Target, preprotein translocase subunit SecB from Shewanella sp. c952: MDRAGGNWNPQINLDLQTGVTELSPEIQEVVLTVTVSAKQGEKTAFLVEVKQAGVFLLRNLSEEDTKRAFGAICPNVLFPYARAQVSHLVTQGGFPQLLLPPVNFDALFAANANQSSPDAPGNPQPN

Starting binder, a 65-residue minibinder and the first current lead: QHHIYFLYHHNYARLKYRPDDDDDDDDIRVIEQRQRLQPPAPAGDLSEDEKAEIVRLAEKAAARR

Here is the predicted structure of the unmutated complex.
């Protein structure tokens, strides 16, 4: 019997956060934080967090292309590594394999550009 | 052309869970792992001095986590 018992049907929640730290004028560290929780009923079966950091050298980019690099290009490079680590840890904890679906960071970046208009008060979504 | 170079990466990962069907809330387990990975992206147009400085900065940043 696996760790989750006989009937494994969790609600999976995924959160993605990206941070950037300047190491030198052309070198930045980008950290993709992937947080996954599995809830069955009112109980959390597991919570996994992966901070996948990469060091990138950026040269000769416009300000707009730099934003695209941090918002889409770098996370796209980092996500497969984080996805693999999530799967590994969940299995190591004795749970059924969890393989995150692909994420389209280009689409997320484009959507955030529309919502992140300079003067937008607060978050315009779901309330 | 090659305006973005992926040079070095590492991760820190953590899983928290309660073992088996134990309802005792004070029995939470944690698995932690750290990995340092060499990326596939070569830096063919960077000098050896530049590569060395990049590695130094990357290792310094990794140590702070």
């Amino acid at each position: 019997m696996d760790r989750a018992g006989g009937n494994w049907n969790p609600q999976i929640n995924l959160d993605l956060q990206t941070g950037v730290t300047e190491l030198s004028p052309e070198i930045q560290e980008v950290v993709l934080t992937v947080t996954v929780s599995a809830k069955q009923g009112e109980k959390t079966a597991f919570l996994v967090e992966v901070k996948q950091a990469g060091v990138f050298l950026l040269r000769n980019l416009s300000e707009e292309d730099t934003k695209r690099a941090f918002g889409a290009i770098c996370p796209n490079v980092l996500f497969p590594y984080a996805r693999a680590q999530v799967s590994h840890l969940v299995t190591q904890g004795g749970f059924p394999q969890l393989l995150l679906p692909p994420v389209n960071f280009d689409a997320l970046f484009a959507a955030n550009a529309n919502q992140s208009s300079p003067d937008a008060p607060g978050n315009p979504q779901p309330n | 052309q090659h305006h973005i170079y992926f040079l070095y990466h590492h991760n820190y990962a953590r899983l928290k869970y309660r073992p088996d069907d134990d309802d005792d809330d004070d029995d939470i387990r944690v698995i932690e792992q750290r990995q340092r990975l060499q990326p596939p992206a070569p830096a063919g147009d960077l000098s050896e001095d530049e590569k060395a400085e990049i590695v130094r900065l990357a290792e310094k940043a990794a140590a702070r986590r």

SecB is a chaperone that keeps newly made proteins ready for export. The binder's first strand (residues 3–17) lines up along the target strand running from L47 to R59, pairing backbone to backbone. Its side chains reach F46, V48 and L58 and the helix residues I73, V77, L78, Y81 and L89. The binder's second strand adds contacts around Q85, H88, L89 and Q92, and its helix rests near L23 and I27. Every structure and every outcome here is a computer model's prediction; nothing has been tested at the bench.

## Variant 1: Y12W + A13Y

Both substitutions sit mid-strand. Y12 pairs its backbone with the target's K51, and the small A13 packs against V50. Together, the larger aromatics make a poorer predicted binder, so the current lead stays. The model places neither new side chain reliably, so the contacts can't explain the result; extra bulk beside V50 is one possible cause.

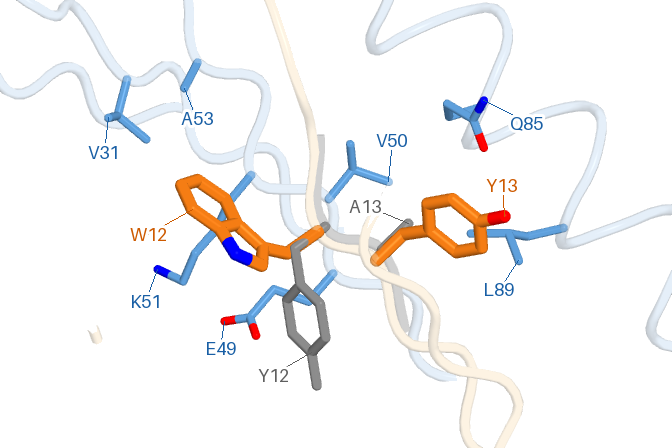
Old side chains in gray and new ones in orange for Y12W + A13Y, with target residues including V50, K51 and L89 in blue. The close-ups each come from a single predicted structure, whose polar contacts are dashed; only those that persist from model to model count as bonds in the text.

## Variant 2: H10Y

H10 pairs its backbone with the target's A53, bonds through its backbone to Q52, and packs against A53. H10Y is predicted to bind better than the current lead and is carried forward. Y10 keeps all those contacts and adds a hydrogen bond to the target's E29. That polar reach from a larger aromatic ring probably accounts for the gain.

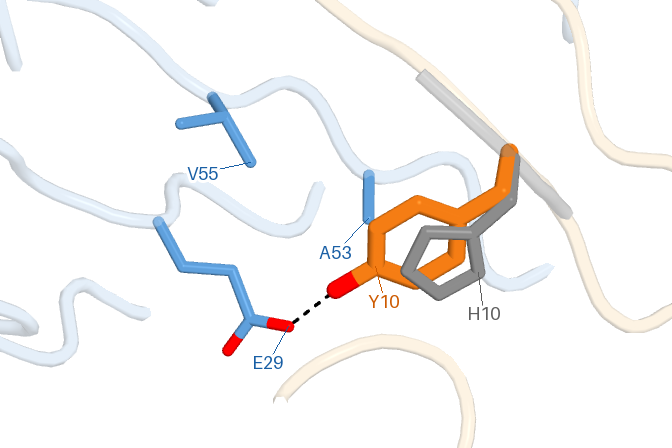
H10Y beside the target's E29, A53 and V55.

## Variant 3: R18K + E50K

R18, in a loop, hydrogen-bonds to the backbone of the target's T44. E50, on the helix, forms a salt bridge with R59. Predicted affinity is essentially unchanged, and neither substitution is kept. K18 has only a faint contact with A45, while K50 finds a new salt bridge with the target's E26 but sits near the like-charged R59. These charge effects may roughly cancel.

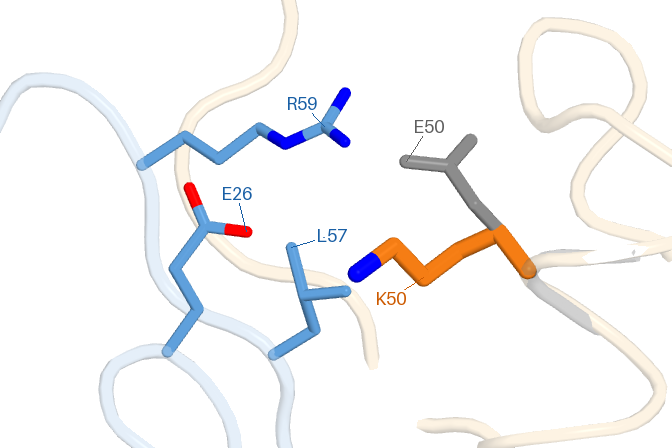
E50K among the target's E26, L57 and R59.

## Variant 4: N11M + L15Q

N11 hydrogen-bonds to the target's Q52 and packs against it. L15 fills an apolar patch made by F46, V48 and L89. The pair is expected to reduce affinity greatly, and the lead stands. M11 still covers Q52 and adds Q85, but Q15 keeps only weak contacts, and nearby A13 and I31 lose their packing on L89. A polar side chain in a greasy patch is the likelier culprit, though the pair doesn't prove it.

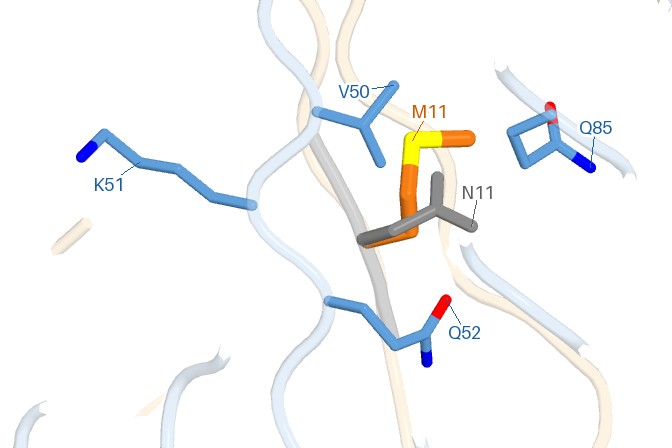
N11M near the target's V50, K51, Q52 and Q85.

## Variant 5: H2P + H3E + K16Y + L37P

H2 and L37 have no steady target contact. H3 pairs its backbone with the target's R59, and its side chain bonds to the backbone of R59 and N60. K16 pairs its backbone with L47. The set is a better predicted binder, and all four substitutions join the lead. P2 now packs against L61 and Y16 against L47, while E3 keeps only the backbone pairing. Added apolar contact may help, but the credit can't be divided.

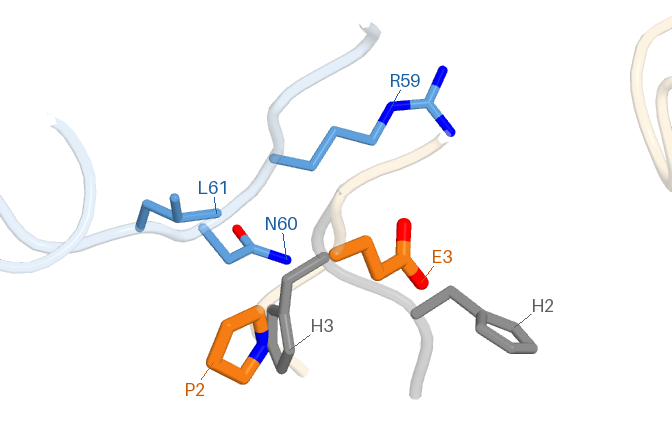
H2P + H3E at the target's R59, N60 and L61.

## Variant 6: I4Q + L7M + R18L + L57M

I4 packs against the target's L58, L61 and I73; L7 against L57; and L57 of the binder's helix against L23. R18 makes only slight contact with A45. Taken together, these substitutions are predicted to bind worse, and none is kept. M7 and M57 hold their contacts and each gains one, but Q4 retains only L58. Loss of apolar burial at position 4 is the plausible reason.

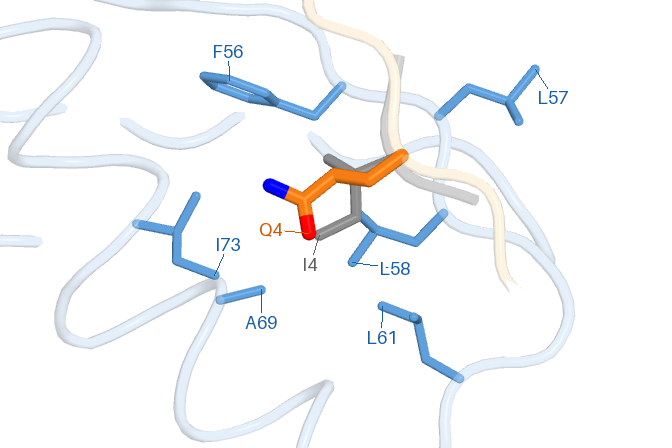
I4Q against target residues including L58, L61 and I73.

## Variant 7: P2Q + N11L + R14I + Y17S

P2 packs against the target's L61. N11 bonds to Q52 and Q85, R14 pairs its backbone with E49, and Y17 rests on F46 and F95. The group is predicted to be harmless overall, with no gain, so the lead is unchanged. Q2 adds a hydrogen bond to the target's D65, L11 swaps polar bonds for packing alone, and I14 and S17 keep the listed contacts. The main contacts largely survive, which fits the flat result.

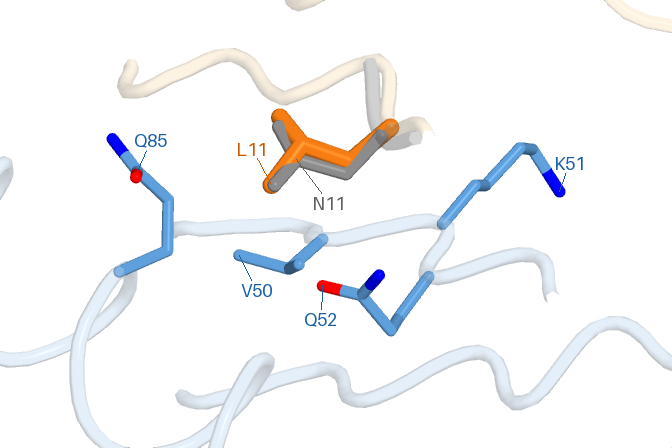
N11L near the target's V50, K51, Q52 and Q85.

## Variant 8: H9Q + A13H + Y17R + L57D

H9 packs against the target's Y81, A13 against V50 and Q85, Y17 against F46 and F95, and the binder's L57 against L23. Predicted affinity is much lower, and the lead stays. Q9 and H13 keep their contacts and add some, but R17 loses F46 and D57 loses L23. Charged groups replacing apolar and aromatic ones likely contribute; which matters most is unresolved.

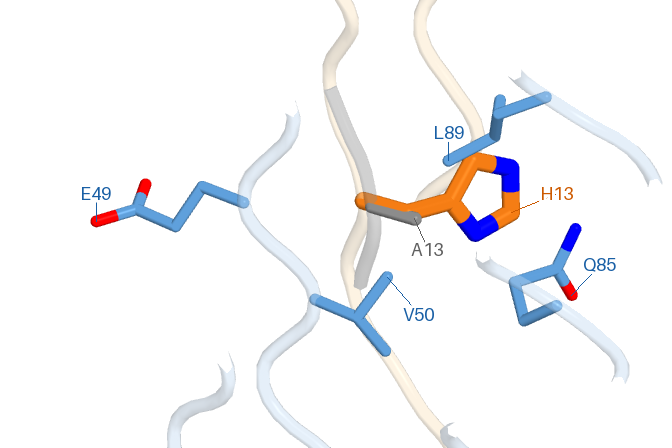
A13H among the target's E49, V50, Q85 and L89.

## Variant 9: Y5H

Y5 pairs its backbone with the target's L57 and packs against it. The substitution is predicted to be neutral, and Y5 remains in the lead. H5 makes the same two contacts, which probably explains why so little changes.

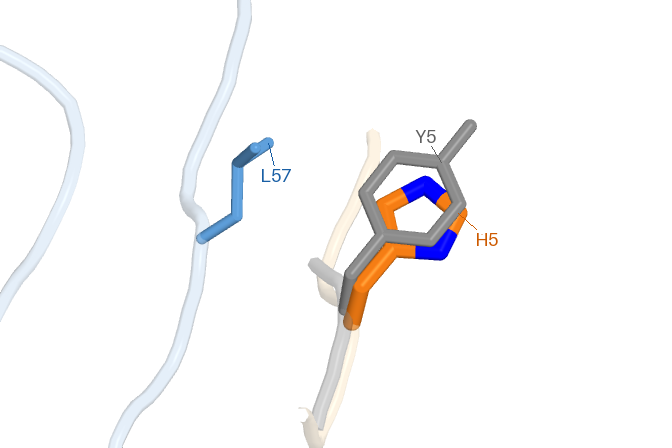
Y5H beside the target's L57.

## Variant 10: L15I

L15 packs against the target's F46, V48 and L89. Predicted affinity stays level, so leucine is retained. I15 keeps all three neighbors and adds V90, consistent with a swap between two apolar side chains of equal size.

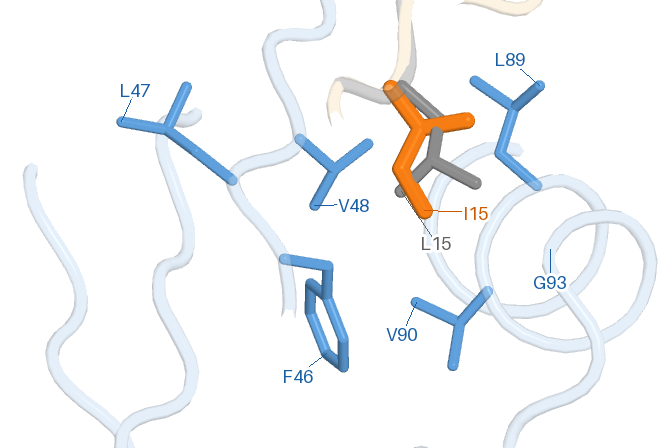
L15I in the target patch that includes F46, V48, L89 and V90.

## Variant 11: Q1G + H9A + L15I + G44A

Q1 bonds through its backbone to the target's N60, H9 packs against Y81, L15 fills its apolar patch, and G44 has no steady contact. The set is expected neither to enhance nor to reduce affinity, and none of it is adopted. G1 keeps its bond and I15 its packing, while A9 loses Y81. The ring at position 9 therefore seems dispensable.

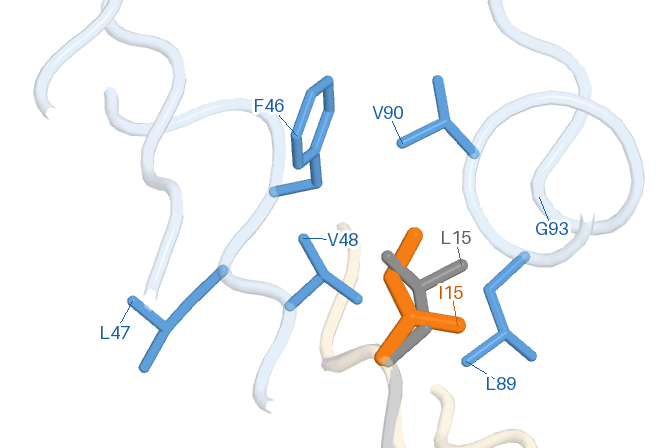
L15I, here as part of a set, near target residues F46, V48, L89 and V90.

## Variant 12: H9W + N11H + I31L + A61K

H9 packs against the target's Y81, N11 bonds to Q52 and Q85, I31 packs against L89 and Q92, and A61 against L23. As a predicted binder, the variant matches the current lead, which stays. W9 holds Y81, H11 keeps Q52, and K61 adds a salt bridge with the target's E29. L31 loses L89, however, and Q33 loses several contacts, so gains and losses may offset.

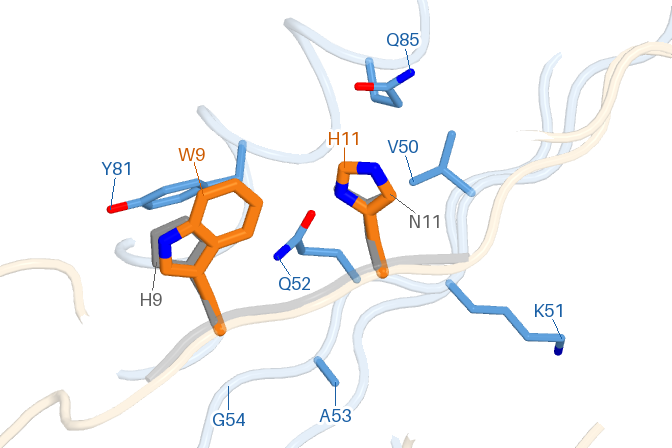
H9W + N11H around target residues including Q52, Y81 and Q85.

## Variant 13: H9P + Y12V

H9 packs against the target's Y81, and Y12 pairs its backbone with K51. The two substitutions are predicted to be harmless together but bring no benefit, so neither is kept. P9 still meets Y81 and V12 still pairs with K51. Neighboring Y8 loses its contacts with V55, and nothing in the modelled interface shows why that costs nothing.

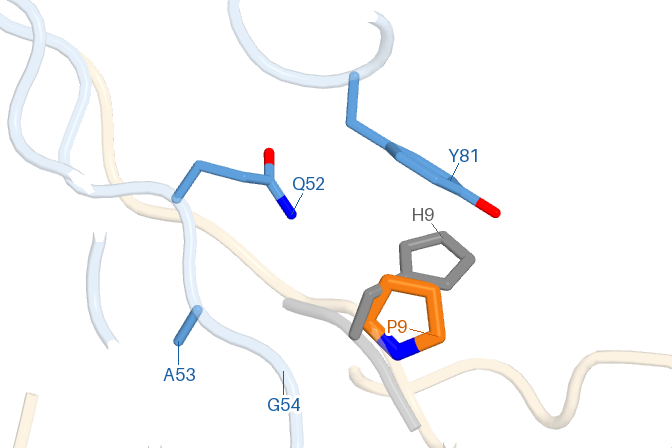
H9P near the target's Q52, A53, G54 and Y81.

## Variant 14: N11G + P40H + R65L

N11 bonds to the target's Q52 and Q85, P40 only grazes Y81, and R65 has no steady contact. This combination is predicted to bind better, and all three substitutions enter the lead. G11 gives up nearly everything, but H40 hydrogen-bonds to Y81 and L65 packs against V31 and K51. The new contacts at 40 and 65 plausibly outweigh the loss at 11.

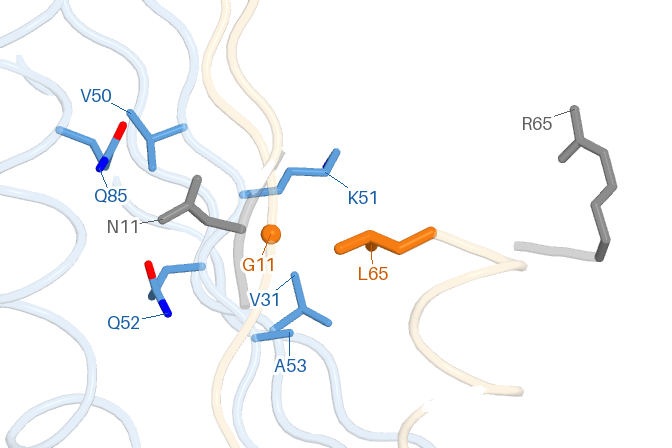
N11G + R65L, with target residues including V31, K51 and Q52.

## Variant 15: Y5H + Q33M

Y5 pairs with and packs against the target's L57. Q33, on the second strand, bonds to H88 and packs against L89. The pair is a better predicted binder, and both substitutions are carried forward. H5 repeats the old contacts, while M33 packs against both H88 and L89. Since Y5H alone is neutral on an earlier lead, the apolar methionine is the likelier source of the gain.

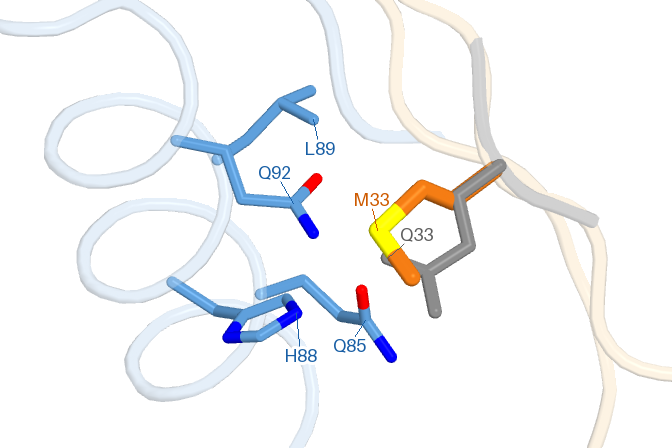
Q33M among the target's Q85, H88, L89 and Q92.

## Variant 16: Y10N + Y12K + E50D + A61L

Y10 bonds to the target's E29 and packs against E29, A53 and V55. Y12 packs against K51, E50 lies close to R59, and A61 packs against L23. The group is predicted to be strongly harmful, and the lead stands. D50 gains a salt bridge with R59, but N10 and K12 keep only backbone bonds and L61 loses L23. Losing two aromatic side chains probably weighs heavily.

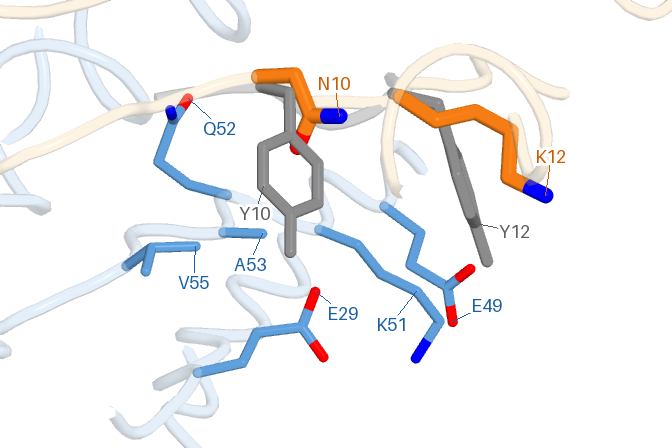
Y10N + Y12K near target residues including E29, K51, A53 and V55.

## Variant 17: R14P + Y17F + L57F

R14 pairs its backbone with the target's E49, Y17 packs against R3, F46 and F95, and the binder's L57 against L23. Expected affinity falls sharply, so nothing is adopted. The whole pose shifts: P14 loses the pairing, F17 moves to L47, and F57 loses its contact. Proline lacks the backbone hydrogen that strand pairing uses, a likely factor among the three.

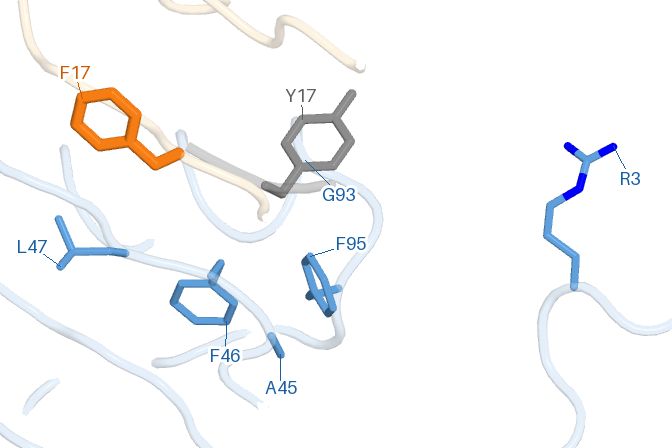
Y17F near target residues including R3, F46, L47 and F95.

## The overall best

The lead after variant 15 remains the best design, with much higher predicted affinity than the starting binder. It carries H2P, H3E, Y5H, H10Y, N11G, K16Y, Q33M, L37P, P40H and R65L.

Final binder: QPEIHFLYHYGYARLYYRPDDDDDDDDIRVIEMRQRPQPHAPAGDLSEDEKAEIVRLAEKAAARL

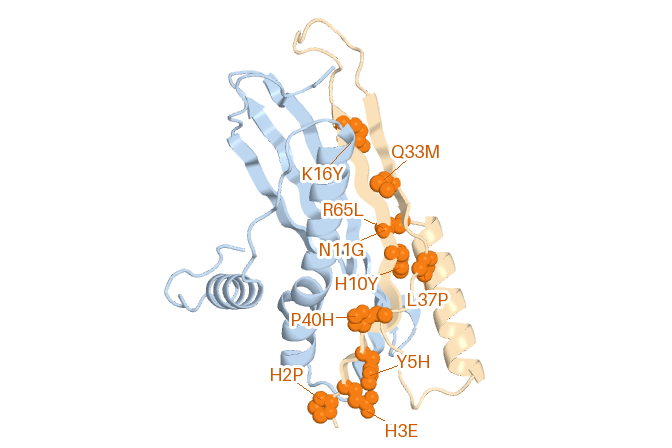
The whole final complex, with the target in pale blue, the binder in pale orange, and side chains changed from the start as orange spheres.

## What this target wants

The predictions favor a first strand that keeps its backbone pairing with the target from L47 to R59, so proline at position 14 is a risk. Apolar side chains suit positions 4 and 15, facing I73 and L89 respectively; leucine and isoleucine are interchangeable at 15, while glutamine at either position appears only in weaker combinations.

Position 10 gives the clearest lesson: tyrosine, tested alone, improves on histidine and reaches E29. Methionine at 33 looks favorable beside H88 and L89, and leucine at 65 may help against V31 and K51. On the helix, leucine at 57 is the safe choice near L23, since combinations replacing it with methionine, aspartate or phenylalanine all do worse, though none isolates it.

Positions 5, 9 and 11 appear tolerant. At 13, keep alanine: tyrosine and histidine occur only in poorer combinations. At 12, valine is tolerated, but lysine facing K51 is best avoided. At 17, the evidence is mixed: serine sits in a neutral set, arginine and phenylalanine in much weaker ones.